# Minibinder design against a dipeptidyl aminopeptidase/acylaminoacyl-peptidase-like protein from Chloroflexota

Target sequence: MTSFRRLAPFVLGLSLGAAVGPTVYRAAQAQRLMLFGMRQPLWRYPADLRLMAEDVEFPSQDGVTLRGWFIHRVNDDGTPAPAVVFVHGWPWNRCGNRAGATVLPDRTVDFLEPASALSNAGFHVLLFDLRNHGLSDASPPVTFGVNEARDVIGAVTMLRTRKDVDGARIGLIGYSMGANAALRAAPDCASIRSIVAVQPTSANVFAPNAARDVLGPAGPTLIRMGGLIHRAFGAPPFAAIAPAAWTPRLQDTDVLYIQGAGDRWGSLADVEAMAANTPRARPVIVAPSSERYGGYLYVVEHQAEIIAFFRETLGGESG

Starting binder: PTKEQKREIFQEALELRDVFTKEKLDYISEGFKEAGIDKEAKEFEEEHPDEVEEKDRKREERLS

Structure prediction before any mutation:
């Protein structure tokens, strides 16, 4: 907390390295994202959907300052209401993803629409930026769920200070890295009663697959090089970023897994292993889209199903 | 990283040394420099000169 990592000259030098041919340039840009995340501009606001939101600032479990929007829900009788927290993927922010900002193949994913639906259904909603992303402080490197689990715990801790929030009834929606973070955080935070885990992924599955998608056939070899640099910056090895090893500890947490049929970065087998190790897992939903983003878009397209899960597990007010 | 974690990193880099072009080895060196471990990486290579030479020879044979 007392020290912030500045952007290194390495990142600036790689941005100016256009003379090194296209594959090395793309590899350097992907490496930058793995180390430093991305500060995408916020591109959609609660007011655009007529939602009243409070700007919030709170510490992660290890002191990194995080920022977000808290969308209040007022019960008619004044009693505390449950809350749902969105935990975004890499390299997104509290709004979700706006396509086209990076070398990564992507689609736009909007968090404000499902946030509005959850608010209308009786839930407080927290949208926040993980470390290294959006308006939150930097603490490199990105660890694809390991250090980011501390951010989830920090967010839940902040919600528990709110007298209008029922601190025993908090749910999470996590996306990719954010799903990993949610699954890792919940055993250490009894307030987390339920999780929607959207396309979570082990790094040993994700890294070579994403590298092939971004860099072509040489990608899986090149990511071994990128992994060495990632570890040099303090990340755990990819083998340690393995949610199926963490999920046996989710003894009292209801988990709904959503895996896209088209997710070529992750795998259904990996998600099925996570679910098999999760004591209170629901059947895995396989989103039928052939698009890599199919699971992420499933949430936006099937909001009623998501709301029903949280009503069942958090006991929210009738909509 | 710990001293043990750094040595594991350097050992893996050495094992991959014959897979990479000079351009890619320079990229790794810059990454280690930005992480603050480049001097230790060089010391590790100096502790394993026969392995470094063998890997460099294999890489040159592949490129010829």
């Amino acid at each position: 907390m007392t020290s912030f990592r500045r952007l290194a000259p390495f990142v600036l030098g790689l941005s100016l390295g256009a003379a090194v041919g296209p594959t090395v340039y793309r590899a350097a840009q992907a490496q930058r994202l793995m180390l430093f995340g991305m500060r995408q501009p916020l591109w959609r606001y609660p007011a655009d959907l007529r939602l009243m939101a409070e700007d919030v600032e709170f510490p992660s479990q290890d002191g990194v300052t995080l920022r977000g929007w808290f969308i209040h829900r007022v019960n008619d009788d004044g009693t505390p209401a449950p809350a749902v927290v969105f935990v975004h993927g890499w390299p997104w922010n509290r709004c979700g993803n706006r396509a086209g900002a990076t070398v990564l193949p992507d689609r736009t994913v909007d968090f404000l629409e499902p946030a509005s639906a959850l608010s209308n259904a009786g839930f407080h909603v927290l949208l926040f930026d993980l470390r290294n992303h959006g308006l939150s402080d930097a603490s490199p490197p990105v660890t694809f769920g390991v250090n980011e689990a501390r951010d989830v715990i920090g967010a839940v801790t902040m919600l528990r200070t709110r007298k209008d929030v029922d601190g025993a009834r908090i749910g999470l929606i996590g996306y990719s890295m954010g799903a990993n973070a949610a699954l890792r955080a919940a055993p250490d935070c009894a307030s987390i009663r339920s999780i929607v885990a959207v396309q979570p992924t082990s790094a040993n599955v994700f890294a070579p697959n994403a590298a092939r998608d971004v860099l072509g056939p040489a990608g899986p070899t090149l990511i071994r090089m990128g992994g060495l640099i990632h570890r040099a910056f303090g990340a755990p090895p990819f083998a340690a970023i393995a949610p199926a090893a963490w999920t046996p500890r989710l003894q009292d947490t209801d988990v709904l897994y959503i895996q896209g049929a088209g997710d070529r970065w992750g795998s259904l087998a990996d998600v099925e292993a996570m679910a098999a190790n999760t004591p209170r897992a629901r059947p895995v939903i396989v989103a039928p889209s052939s698009e890599r983003y199919g699971g992420y878009l499933y949430v936006v397209e099937h909001q009623a199903e998501i709301i029903a899960f949280f009503r069942e597990t958090l006991g929210g007010e009738s909509g | 990283p710990t001293k043990e974690q750094k040595r594991e990193i350097f050992q893996e880099a050495l094992e991959l040394r014959d897979v990479f072009t000079k351009e890619k080895l320079d990229y790794i060196s810059e990454g280690f420099k930005e992480a603050g471990i480049d001097k230790e990486a060089k010391e590790f290579e100096e502790e394993h000169p026969d392995e470094v030479e063998e890997k460099d020879r294999k890489r040159e044979e592949r490129l010829s």

All structures and binding outcomes here are computed predictions, and none has been measured.

## The binder's fourth helix

The first candidate, E53K, is predicted to bind about as well as the starting design. Neither the binder's Glu53 nor the lysine replacing it keeps a steady contact with the target, which may be why reversing the charge matters so little. The starting design remains the current lead.

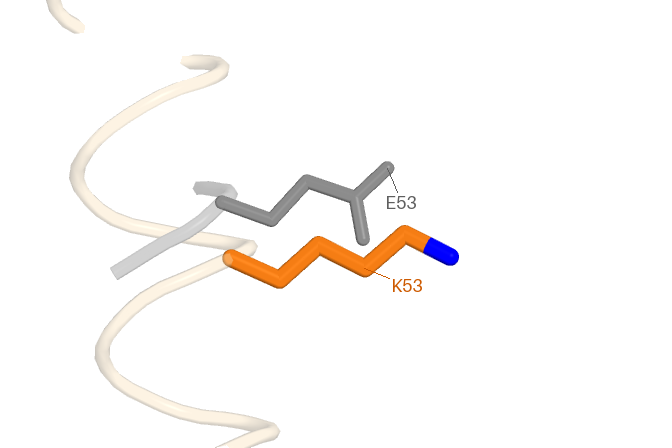
E53K, with the old side chain in gray and the new one in orange; target residues, blue in these close-ups, are too distant to be drawn. Here and below, any dashes link polar atoms that lie close in one sampled model; a bond that most other predictions lack is treated as absent in the text.

L63E also leaves predicted binding essentially unchanged. Position 63 lies near the binder's C-terminus and has no lasting hold on the target as either leucine or glutamate. Elsewhere, the binder's Pro1 picks up a contact with the target's Gly234, to no evident benefit. The edit is not kept.

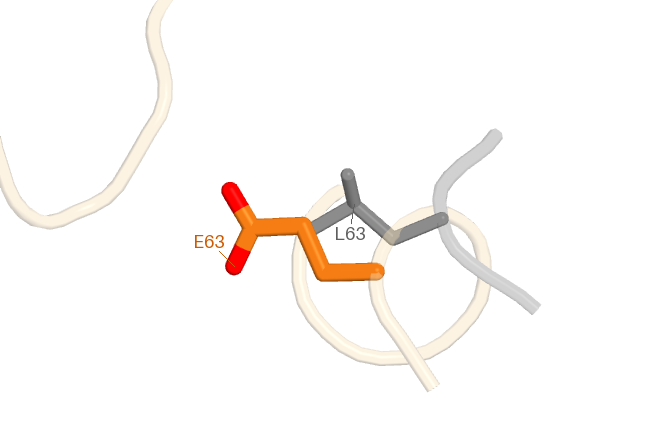
L63E, with no target residue near enough to show.

## The first two helices

With L16F, the binder is predicted to bind worse. Leu16, in its first helix, lies against the target's Arg224, whereas the phenylalanine candidate has no reliably modelled placement on the target. A rigid ring may fit poorly where a smaller branched chain rests on the arginine. Leu16 stays.

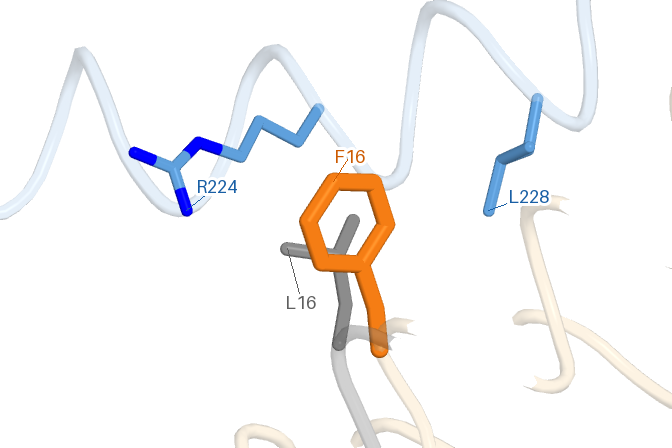
L16F beside the target's Arg224 and Leu228.

E34L is predicted to bind better. In the binder's second helix, Glu34 touches the target's Pro9 and Phe10 and forms a hydrogen bond with the Phe10 backbone. Leucine gives up those interactions and settles against the target's Phe233. These neighbors are all nonpolar, so a hydrocarbon side chain plausibly suits them better than a carboxylate, even at the cost of a hydrogen bond. This candidate becomes the current lead.

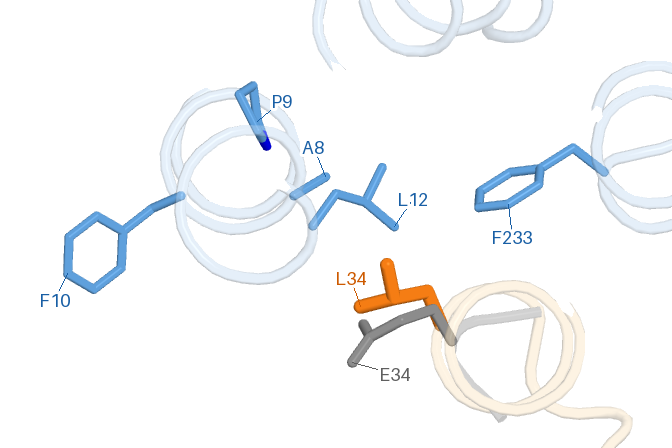
E34L among target residues including Pro9, Phe10 and Phe233.

The pair E12Y+K24F is predicted to bind far worse. In the current lead, the binder's Glu12 leans on the target's Leu228 and forms a salt bridge with Arg231, while the binder's Lys24 lies across the target's Leu222 and Met225. With both aromatic residues in place, the binder finds no convincing position. The lost charge pair or the added bulk could be responsible, but the edits cannot be judged separately. Both are dropped.

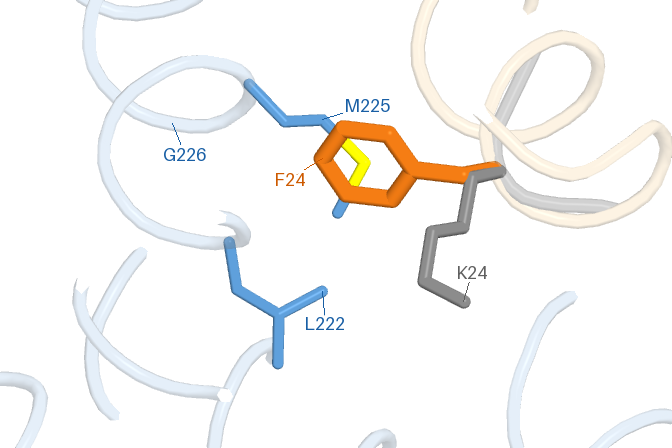
K24F, overlaid on the current lead's pose, near the target's Leu222, Met225 and Gly226.

## The third helix and the binder residues around target Ala232

A41S gives a candidate predicted to bind worse. Position 41, in the binder's third helix, makes no steady target contact before or after the edit, so the contacts do not explain the loss. Serine favors helices less than alanine does and might unsettle the binder's own fold. The current lead keeps Ala41.

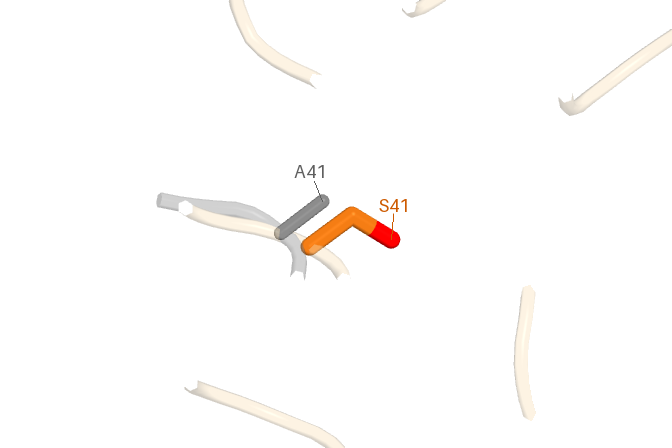
A41S, with no target residue within drawing range.

For A35H, the prediction is far worse binding. The binder's Ala35, in the second helix, tucks its methyl group against the target's Ala232 and Phe233. The histidine candidate cannot be placed with confidence, which suggests that this snug, nonpolar spot has no room for a larger, polar ring. The edit is discarded.

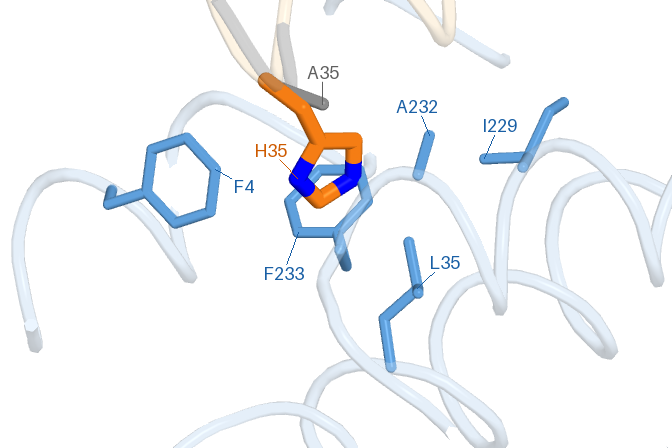
A35H, superimposed on the current lead's pose, with target residues including Ile229, Ala232 and Phe233.

P1S is likewise predicted to bind far worse. The binder's N-terminal proline rests on the target's Ala232 and Gly234, and with serine there the modelled complex becomes uncertain. Proline's ring may supply a compact nonpolar surface and a local stiffness that serine lacks. Pro1 is retained.

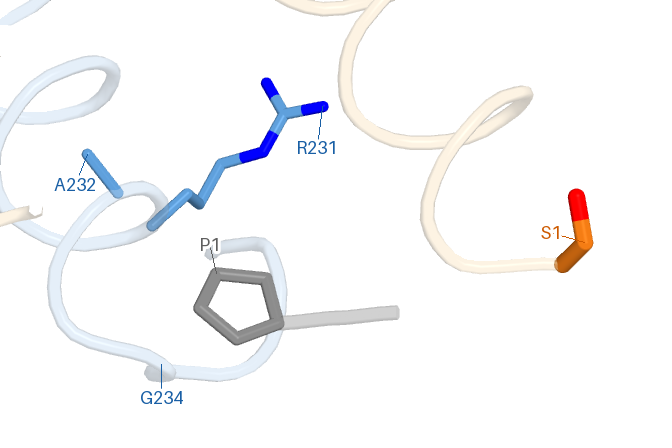
P1S, laid onto the current lead's pose, next to the target's Arg231, Ala232 and Gly234.

## The patch at target Leu222 and Met225, and binder positions elsewhere

K24L is predicted to bind far better. The binder's Leu24 meets the same target residues as Lys24 does, Leu222 and Met225, so the difference probably lies in the chemistry of the contact. Lysine offers this oily patch a hydrocarbon stem but brings along a charge that prefers water, while leucine can be buried without that cost. The current lead now carries E34L+K24L.

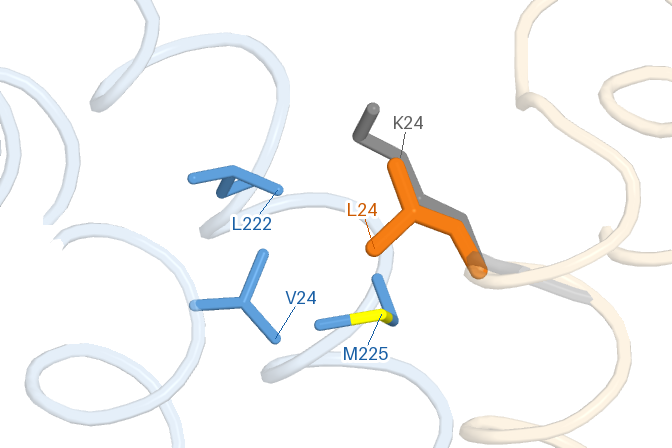
K24L facing the target's Val24, Leu222 and Met225.

Tried on this new lead, A41S is predicted to bind far worse. Binder residue 41 again stays clear of the target, and the candidate even gains a hydrogen bond between the binder's Tyr27 and the target's Gln31. The contacts offer no explanation, though a loss on two backgrounds fits a structural role for the alanine. The edit is set aside.

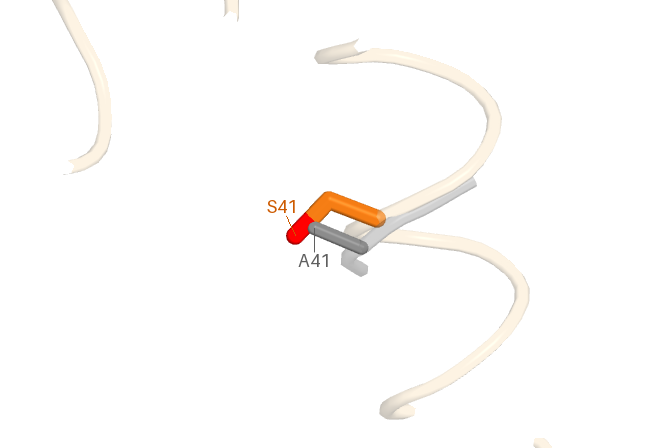
A41S in the Leu24 background, with no target residue close enough to appear.

The candidate with L24M+E53K is predicted to bind better. The binder's Met24 keeps the contacts with the target's Leu222 and Met225 and also reaches Thr221, while the binder's Phe20 gains a contact with the target's Leu228. Binder position 53 remains out of steady contact. Since E53K alone made little difference earlier, the longer, flexible methionine is the likelier cause, although it is not tested alone. Both edits pass into the current lead.

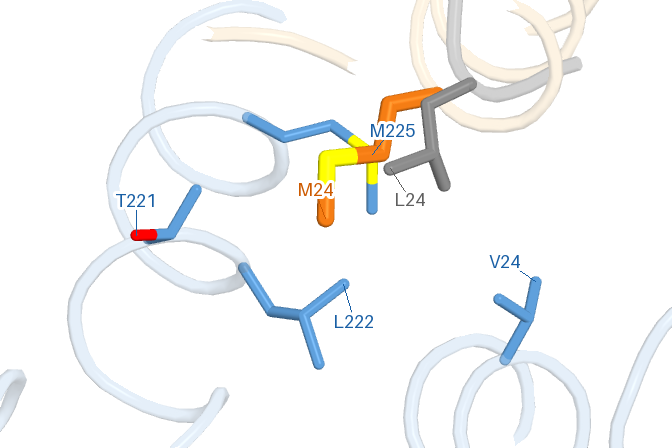
L24M with the target's Val24, Thr221, Leu222 and Met225.

## The target helix from Thr221 to Phe233

P1F+A35L is predicted to bind far worse. In the current lead, the binder's Pro1 and Ala35 both sit against the target's Ala232, and Ala35 also touches Phe233. Enlarging both leaves no dependable binding arrangement. The replacements are nonpolar, so crowding is a reasonable guess, but neither can be singled out. Neither is carried forward.

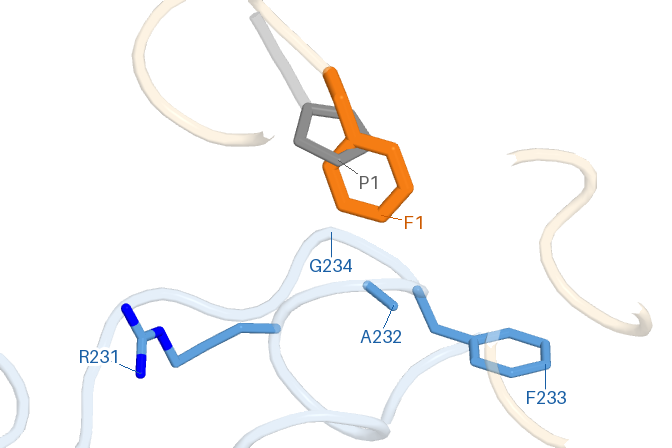
P1F, placed on the current lead's pose, by the target's Arg231, Ala232, Phe233 and Gly234.

Predicted binding is worse with M24E. Glutamate still touches the target's Leu222 and Met225 but loses Thr221, and the binder's Phe20 parts from the target's Leu228. Together with the lysine result, this suggests that the patch disfavors a charge of either sign. Met24 stays.

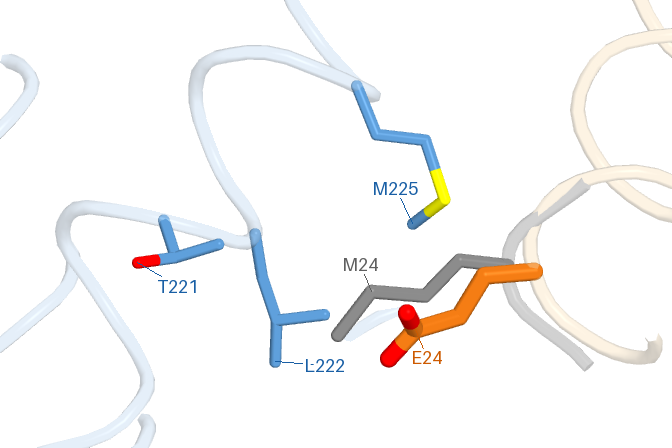
M24E against the target's Thr221, Leu222 and Met225.

I9Q+L16E yields far worse predicted binding. In the binder's first helix, Ile9 lies against the target's Arg231 and Leu16 against Arg224, and the doubly edited binder has no trustworthy placement. Polar partners might seem apt for arginines, but the original residues probably rest on their hydrocarbon stems. Either edit could account for the loss, and the current lead stands.

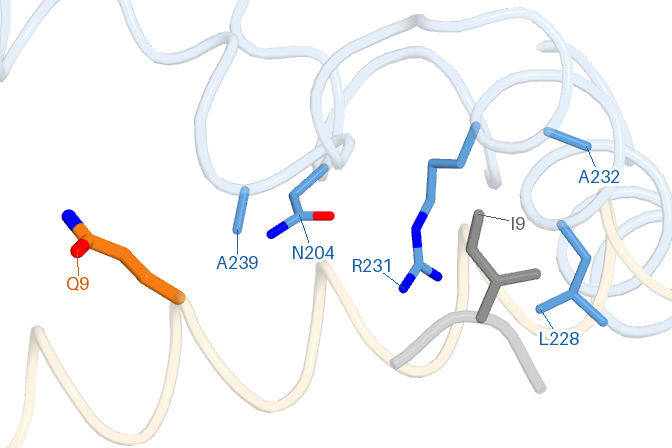
I9Q, overlaid on the current lead's pose, with target residues including Leu228, Arg231 and Ala232.

## The resulting design

The best design overall carries K24M+E34L+E53K. It is predicted to bind far better than the starting binder, and its interface is modelled with confidence.

Final binder: PTKEQKREIFQEALELRDVFTKEMLDYISEGFKLAGIDKEAKEFEEEHPDEVKEKDRKREERLS

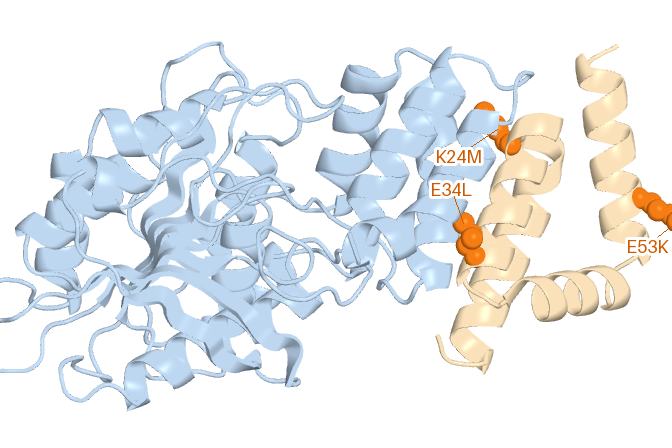
The whole final complex, with the target in pale blue, the binder in pale orange and the side chains that differ from the start as orange spheres.

## What the target wants from a binder

The predictions favor a largely nonpolar face laid along the target helix from Thr221 to Phe233. Binder position 24 does best with methionine or leucine against the target's Leu222 and Met225, and less well with lysine or glutamate. Position 34 prefers leucine to glutamate. Its partners vary between models, with the target's Phe233 at first and Pro9 and Phe10 in the final complex, but they are consistently nonpolar.

The binder's Phe20, Tyr27, Ile28, Phe32 and Ile37 fill out this face, and its Glu23 forms a hydrogen bond with the backbone of the target's Gly21 in the final model. None of these is varied, so their preferences are untested.

Near the target's Ala232, the predictions favor keeping the binder's compact Pro1 and Ala35. They also favor leaving Ile9 and Leu16 against the target's arginines and Glu12 in its salt bridge with Arg231, although Ile9 and Glu12 are changed only alongside other edits. The substitutions to avoid are serine at position 1, phenylalanine at 16, a charge at 24, histidine at 35 and serine at 41, even though position 41 makes no steady contact with the target. Positions 53 and 63 appear to tolerate a change in charge.